Scientist: A lone tryptophan sits in a loop at this site, between an arginine-rich stretch and a helix. The target is a transporting ATPase from Marinobacteraceae, with this sequence: MGDRMTHHPDDLIRLFNRCFLQQWNTELVRGEDEPEYVPASGEYPHHRVVFAHGFYASALHETSHWCIAGERRRQLYDYGYWYCPDGRTAQQQAEFEKVEVRPQALEWIFSEAAGFRFHISLDNLSGDGAADEARFRRAVSQQALRYLDQGLPVRAKRFCDALLEAYGQRRQFGPHRFRLPDDTEQRSERANEWSESIPVCSE

The starting design is a 79-residue minibinder: LEGMTIDERVAWQVKVLKEGKDENAVRNAAQAYRPFIKSKEDLEKLKDAVFEIAKEGEFAFPGVQRILLRRLFDDDDDQ

Modelled complex:
Amino acid sequence: MGDRMTHHPDDLIRLFNRCFLQQWNTELVRGEDEPEYVPASGEYPHHRVVFAHGFYASALHETSHWCIAGERRRQLYDYGYWYCPDGRTAQQQAEFEKVEVRPQALEWIFSEAAGFRFHISLDNLSGDGAADEARFRRAVSQQALRYLDQGLPVRAKRFCDALLEAYGQRRQFGPHRFRLPDDTEQRSERANEWSESIPVCSE
Amino acid sequence: LEGMTIDERVAWQVKVLKEGKDENAVRNAAQAYRPFIKSKEDLEKLKDAVFEIAKEGEFAFPGVQRILLRRLFDDDDDQ
């Protein structure tokens, strides 16, 4: 009970490595101030997904990005997220959303599978945040529902299944968890009938 | 830009990514490739060129590399 209700990053490291070390030669690693992805080399025999600060949320976030990264991108070093210190223009916000909606939808799915509270990440220091946040949250919700209807990436399905099993969340888990409050009123009776089999997309 | 072939656009993109002077201008120009993509083969030409620049560490701006790689290579296994 206690360990399953407590969210330690070391549990995510263990689950991730069980899922991905053998078949994808990839491990999850605790890092320092910034996240990074380090391809395998002579000194580092495994690819490394490095999450910042030892936060559980950061580990889920970096895992989500990794689950979406294609084969060629996984051959390339990657460091941090692009940061606009003075806020984003509308054009810059649109580009941010093109690359963040899908990873954050997976992060939300993983969070629910672990019984952990999800928060969206905008990284917008200035600008018209309330309207941007509402639009982004709706896009993330719609994407999460699309994943559950049409299939998760293969690595994301594998990790989601591992989380559901480790945290015992299968009975609570379903599309209803990812609807915004106004959507919830229209869909509430379907939570009890959702299939426990999570769909997968081909890689 | 006016009537460029995909090969001409890719050559232009390579030059801009490696030699550009203003990060915002390079970012905006580099992401405006869609009108030049008429087939999966066209997209692969662009992806190959961008991959080689990244592999060789030749991007003028790391922030442009990060966004462009996510645009082009996220879901490579899915799409």

Colleague: Every structure and binding outcome here is a computed estimate, not a measurement.

Scientist: Can a binder mutant with phenylalanine 51 to serine and aspartate 76 to serine out-bind the start?

Colleague: No, it is predicted to fall far short, with no reliable pose. Phe51 in helix 3 lies against target Arg72, Gln75 and Leu76, and Asp76 in the tail loop pairs with target Arg72. Serines probably lack the bulk and charge for those jobs.

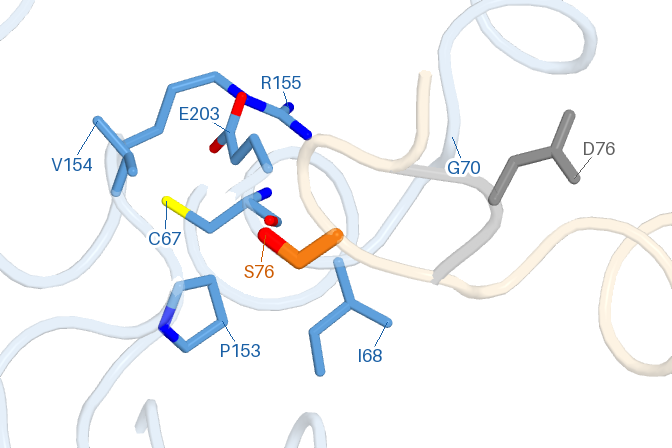
Aspartate 76 to serine, overlaid on the earlier pose near target Ile68 and Arg155, with the old side chain gray, the new orange and target residues blue. Here and below, any dashes link polar atoms that lie close in one sampled model; some don't hold up in repeat predictions, and the text doesn't count them.

Scientist: Would aspartate 48 to glutamate, aspartate 74 to glycine, aspartate 76 to isoleucine and aspartate 78 to leucine be expected to weaken binding?

Colleague: Yes, far weaker binding is predicted, and placement is uncertain. Binder Asp48 and Asp76 form salt bridges with target Arg72, and Asp74 with target Arg73. Stripping acids from the tail plausibly suits this basic patch poorly.

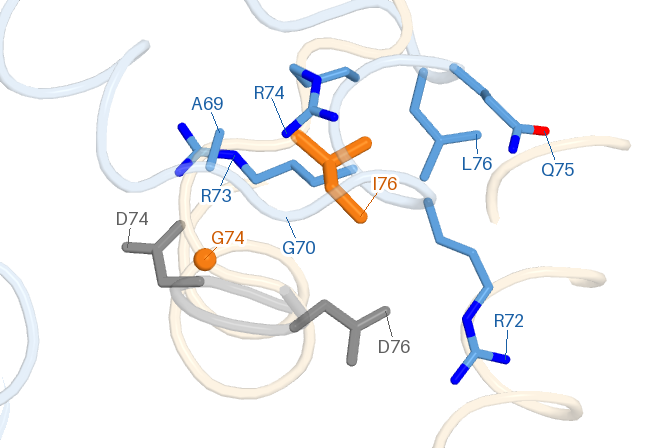
Aspartate 74 to glycine and aspartate 76 to isoleucine, overlaid on the earlier pose near target Arg72 and Arg73.

Scientist: Do glutamate 23 to phenylalanine, asparagine 28 to glutamate, glutamine 31 to lysine and glycine 63 to serine favour binding or disfavour it?

Colleague: They strongly disfavour predicted binding, leaving no dependable pose. Of the four, only Gln31 in helix 2 has a steady contact, with target Glu95, so the contacts hardly explain this.

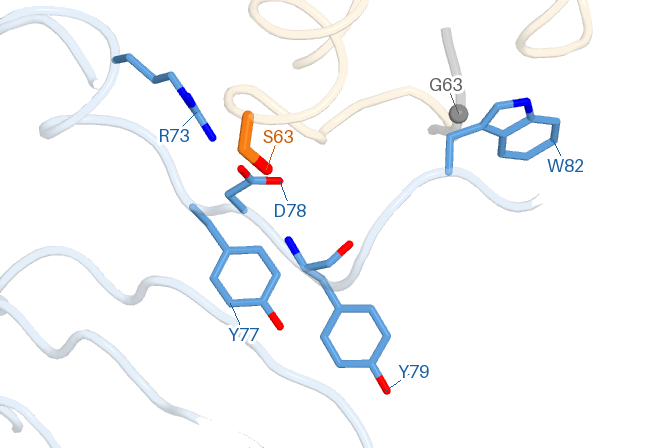
Glycine 63 to serine, overlaid on the earlier pose near target Tyr79 and Trp82.

Scientist: Do glutamate 44 to arginine, phenylalanine 51 to methionine, arginine 70 to glutamine and aspartate 75 to tyrosine raise, lower or preserve binding?

Colleague: They lower computed binding sharply, and no clear pose emerges. The replacements remove charges that pair with target Arg72, Asp78, Glu100 and Arg102, though none can be blamed alone.

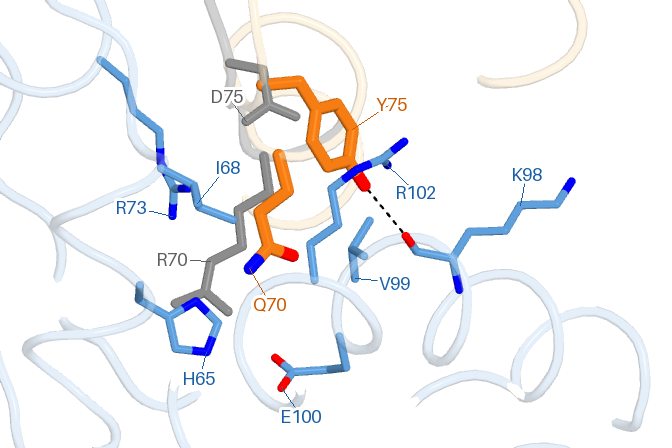
Arginine 70 to glutamine and aspartate 75 to tyrosine, with target Arg73, Glu100 and Arg102.

Scientist: Is binding preserved with aspartate 75 to glutamate?

Colleague: Preserved and improved, in the prediction, so this becomes the running best. The tail residue keeps its backbone hydrogen bond with target Ile68 and now rests against it, but gives up a salt bridge with target Arg102. The extra methylene may improve the fit.

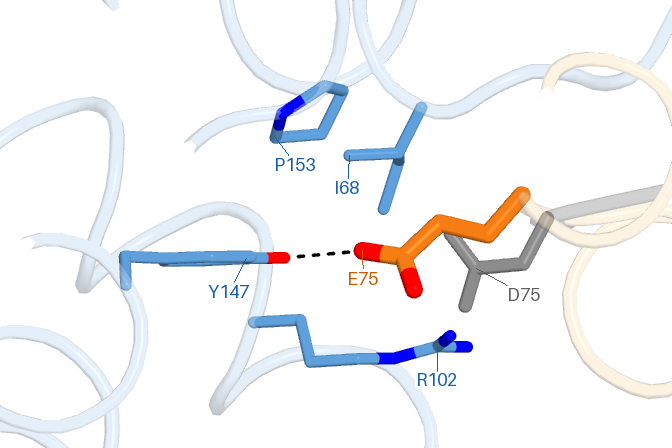
Aspartate 75 to glutamate, with target Ile68 and Arg102.

Scientist: Are arginine 66 to leucine and isoleucine 67 to methionine favourable or unfavourable?

Colleague: Neither; the pair looks neutral in the model and is not kept. In helix 4, Leu66 loses a salt bridge with target Glu62 and touches target Tyr81 and Trp82, while Met67 adds contact with target Glu95. Gains and losses may cancel.

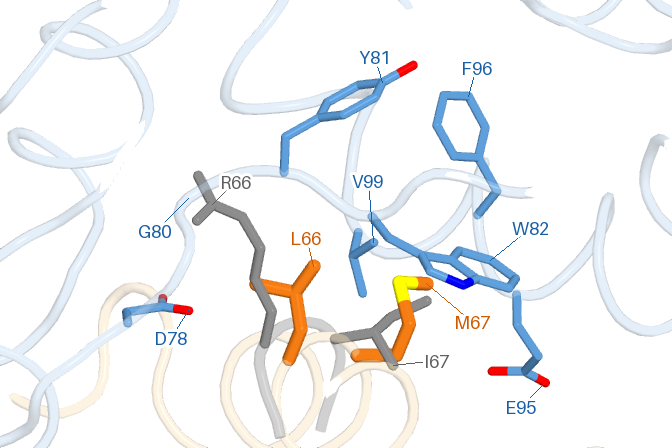
Arginine 66 to leucine and isoleucine 67 to methionine, with target Tyr81, Trp82 and Glu95.

Scientist: Can the aspartate 74 to asparagine mutant out-bind the running best?

Colleague: No, it is predicted to tie, so Asp74 stays. The amide still touches target Ile68 and hydrogen-bonds to target Arg73 in place of the salt bridge, suggesting this charge is dispensable.

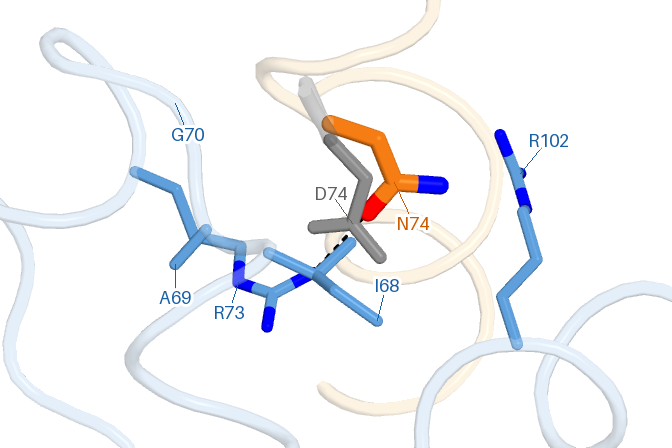
Aspartate 74 to asparagine, with target Ile68 and Arg73.

Scientist: Would one expect asparagine 28 to threonine with glutamate 75 to phenylalanine to bind less well?

Colleague: Yes, much weaker binding is expected, without a settled pose. Binder Asn28 only grazes target Gln91 and Gln92, whereas Glu75 holds target Ile68. A ring might disturb that hold, but neither replacement is isolated.

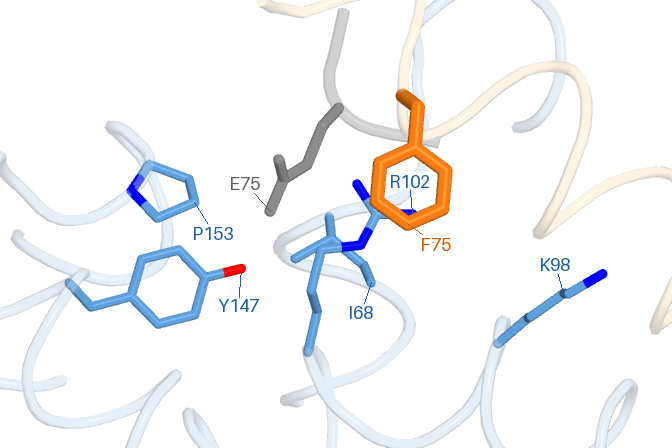
Glutamate 75 to phenylalanine, overlaid on the earlier pose near target Ile68 and Arg102.

Scientist: Does phenylalanine 73 to tyrosine favour binding or disfavour it?

Colleague: It disfavours modelled binding. The ring still meets target Arg72 and Arg73, but its backbone hydrogen bond with target Gly70 disappears, as does binder Glu75's with target Ile68. Accommodating the hydroxyl may displace the tail.

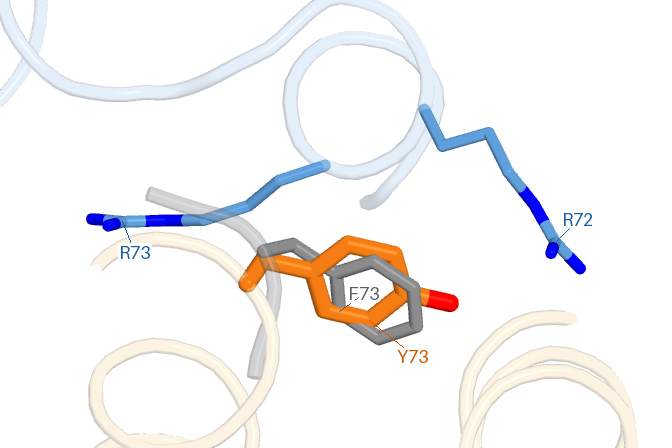
Phenylalanine 73 to tyrosine, with target Arg72 and Arg73.

Scientist: Does proline 62 to phenylalanine raise, lower or preserve binding?

Colleague: It greatly lowers predicted binding, with no trustworthy pose. Binder Pro62 merely brushes target Tyr79, so contacts explain little. Proline may shape the start of helix 4, or the ring may not fit.

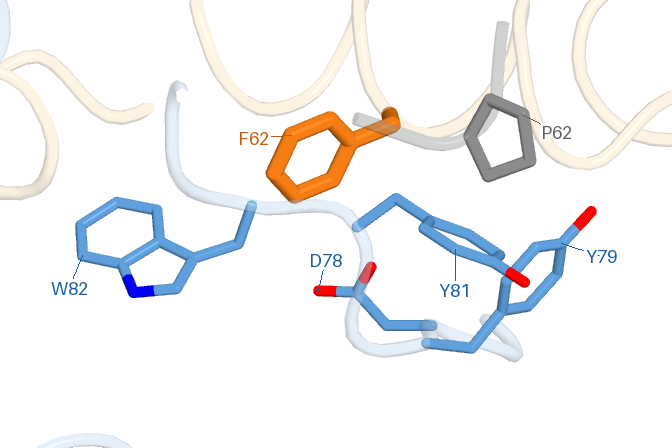
Proline 62 to phenylalanine, overlaid on the earlier pose near target Tyr79.

Scientist: Is binding preserved with proline 62 to glutamate, aspartate 74 to asparagine, glutamate 75 to leucine and aspartate 78 to glutamate?

Colleague: No, computed binding is much reduced and the pose unresolved. Asn74 is neutral alone and binder Asp78 scarcely reaches the target, so losing Pro62 or Glu75 is the likelier, though unproven, cause.

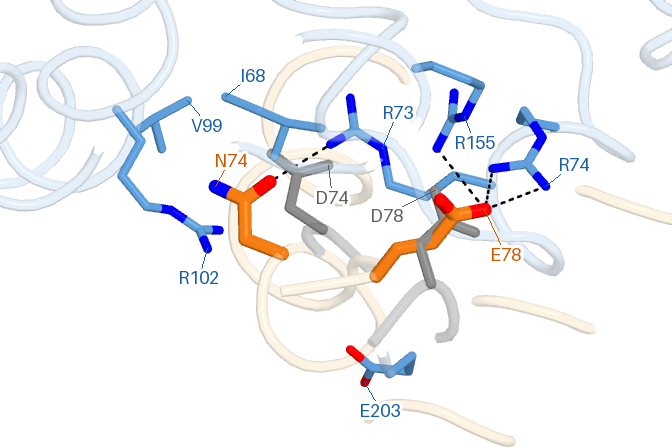
Aspartate 78 to glutamate and aspartate 74 to asparagine, with target Arg73, Arg74 and Arg155.

Scientist: Are arginine 27 to leucine and leucine 69 to isoleucine favourable or unfavourable?

Colleague: Strongly favourable in the prediction, and both carry forward. In helix 2, Arg27 only skims the target, whereas Leu27 settles against target Gln92 and Glu95. In helix 4, Ile69 keeps contact with target Leu76 and adds Arg73. Binder Arg70 and Asp76 also regain salt bridges with target Asp78 and Arg72. Snugger packing probably helps, with credit going to the pair.

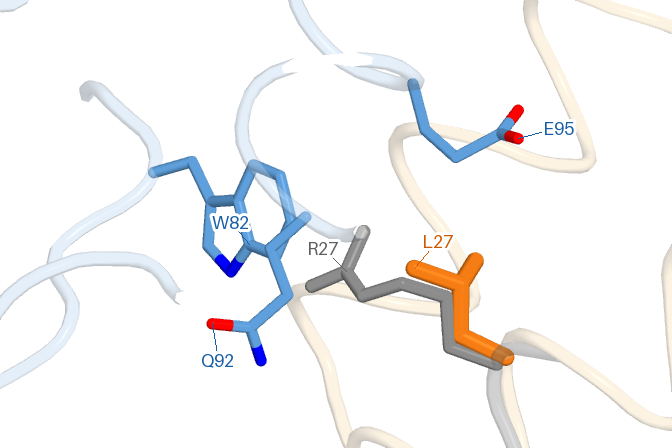
Arginine 27 to leucine, the old binder overlaid on the new pose, with target Trp82, Gln92 and Glu95.

Scientist: Can a mutant with glutamine 31 to isoleucine, isoleucine 67 to phenylalanine, phenylalanine 73 to leucine and aspartate 74 to asparagine out-bind the running best?

Colleague: Yes, the model says it can, making it the running best. The pose shifts. Ile31 extends its contacts from target Glu95 to Gln91 and Gln92, and Phe67 adds target Phe96 to Trp82, Glu95 and Val99. Leu73 retains the backbone bond with target Gly70, and Asn74 hydrogen-bonds to target Arg73. Broader nonpolar contact may explain the joint gain.

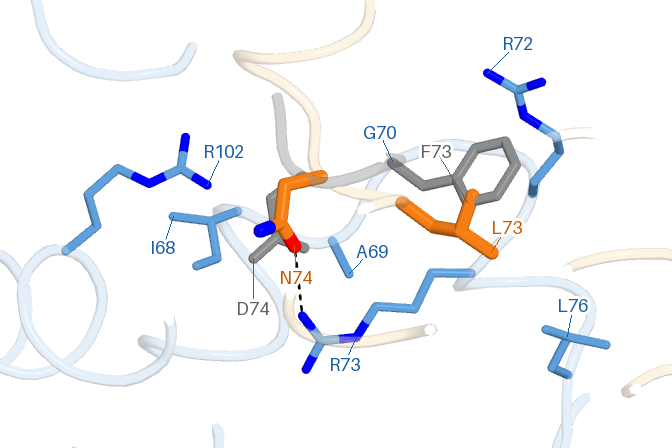
Phenylalanine 73 to leucine and aspartate 74 to asparagine, with target Ile68, Gly70 and Arg73.

Scientist: Would asparagine 28 to histidine, lysine 47 to glutamine, phenylalanine 67 to glycine and leucine 73 to serine be expected to weaken binding?

Colleague: Yes, far weaker binding is predicted, with no convincing pose. Glycine removes the ring lying against target Trp82 and Phe96, and serine offers target Arg72 and Arg73 little surface. Binder Asn28's hydrogen bond with target Gln92 may also suffer.

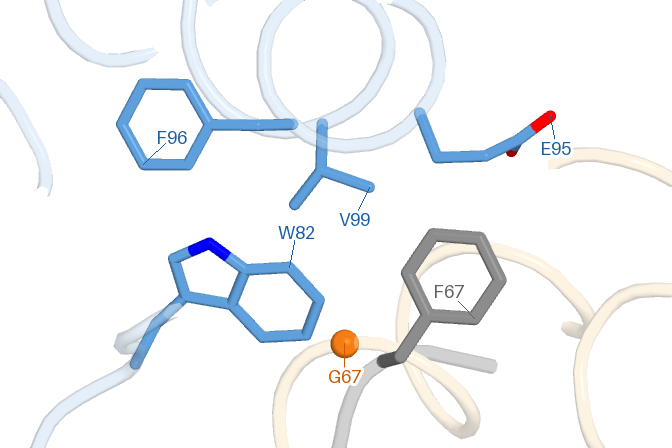
Phenylalanine 67 to glycine, with target Trp82, Phe96 and Val99.

Scientist: Do glutamate 44 to serine, phenylalanine 51 to alanine, phenylalanine 67 to tyrosine and arginine 70 to glutamate favour binding or disfavour it?

Colleague: They heavily disfavour predicted binding. Ser44 loses the salt bridge with target Arg72, and Ala51 no longer reaches target Gln75 or Leu76. Glu70 pairs with target Arg73 instead of Asp78, but sits near the target's like-charged Glu100. Tyr67's new hydrogen bond with target Glu95 apparently cannot compensate.

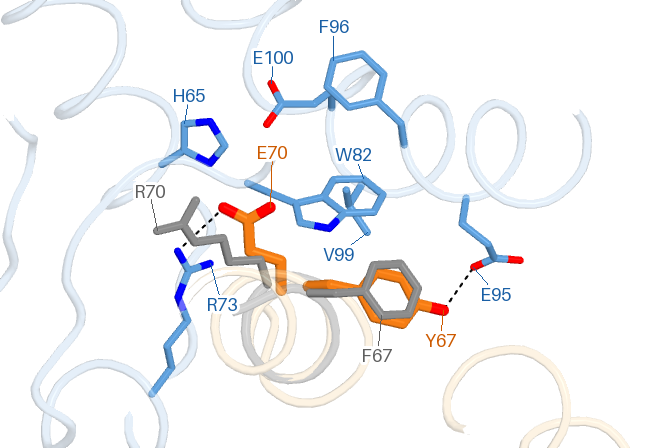
Arginine 70 to glutamate and phenylalanine 67 to tyrosine, with target Arg73, Glu95 and Glu100.

Scientist: Do aspartate 48 to glutamine and arginine 71 to histidine raise, lower or preserve binding?

Colleague: They preserve modelled binding, and the running best stands. Gln48 holds target Arg72 by a hydrogen bond instead of a salt bridge. His71 still touches target Val99 but loses the bridge with target Glu95, which binder Arg34 picks up, perhaps compensating.

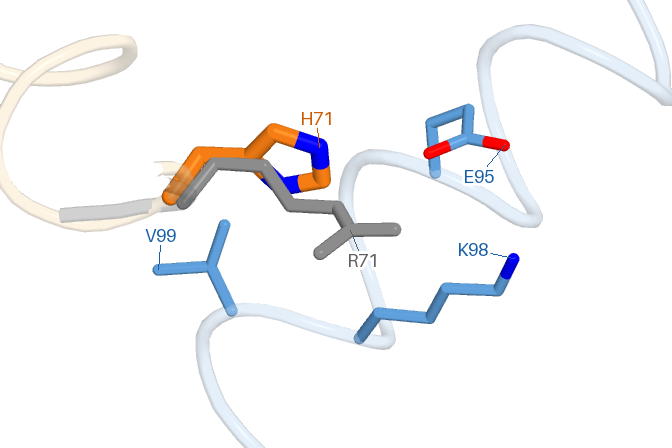
Arginine 71 to histidine, with target Glu95, Lys98 and Val99.

Scientist: Is binding preserved with glutamate 75 to arginine?

Colleague: No, predicted binding is reduced. In the running best, Glu75 pairs with target Arg74 and Arg155 and bonds to target Ile68's backbone. Arginine loses these contacts, probably through charge repulsion.

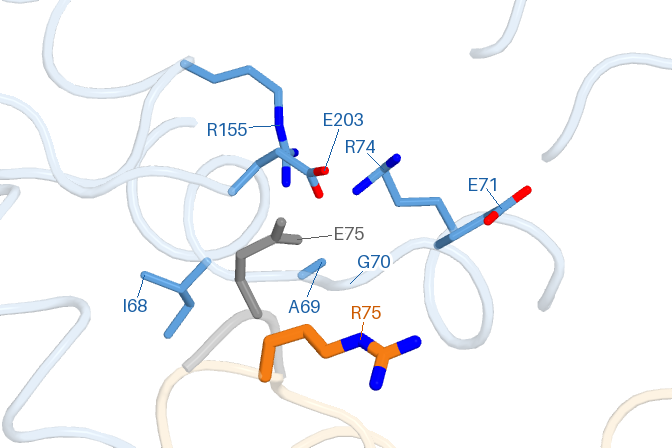
Glutamate 75 to arginine, with target Ile68, Arg74 and Arg155.

Scientist: Is glutamate 44 to tryptophan favourable or unfavourable?

Colleague: Strongly unfavourable, as computed. This helix 3 position loses its salt bridge with target Arg72, and tryptophan finds no lasting contact, suggesting the acid matters.

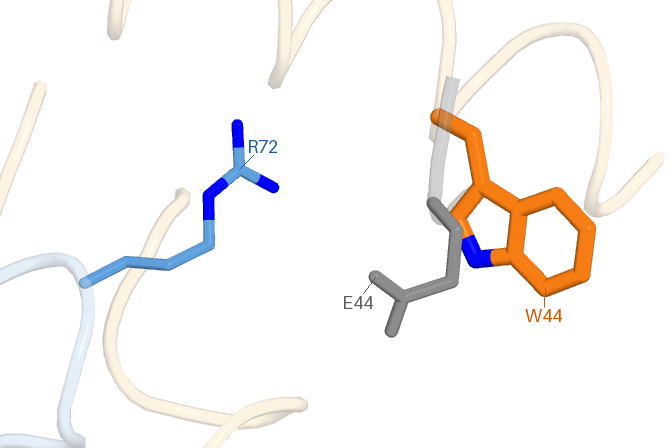
Glutamate 44 to tryptophan, with target Arg72.

Scientist: Which design is best overall?

Colleague: The mutant carrying Leu27, Ile31, Phe67, Ile69, Leu73, Asn74 and Glu75, predicted to bind far better than the start through a confidently modelled interface: LEGMTIDERVAWQVKVLKEGKDENAVLNAAIAYRPFIKSKEDLEKLKDAVFEIAKEGEFAFPGVQRFLIRRLLNEDDDQ

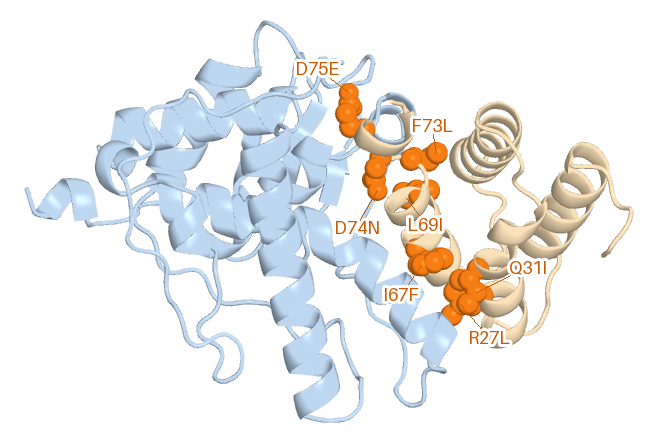
The final complex, target pale blue and binder pale orange, with side chains that differ from the start as orange spheres.

Scientist: What does this target want from a binder?

Colleague: The predictions favour acids facing its arginines: Glu44 at target Arg72, and Glu75 near target Arg74 and Arg155. They favour nonpolar side chains elsewhere: Leu27 and Ile31 around target Gln92, Phe67 against target Trp82 and Phe96, and Phe51 and Ile69 on target Leu76. Support for those, and for binder Arg70 pairing with target Asp78, comes only from combined replacements. The tail does best with backbone bonds to target Ile68 and Gly70, and with leucine or phenylalanine at binder position 73, while amides appear tolerated at 48 and 74.

On the binder, the predictions argue against tryptophan at 44, phenylalanine at 62, tyrosine at 73 and arginine at 75, and, less certainly, against shrinking positions 51 and 67 or stripping several acids from the tail.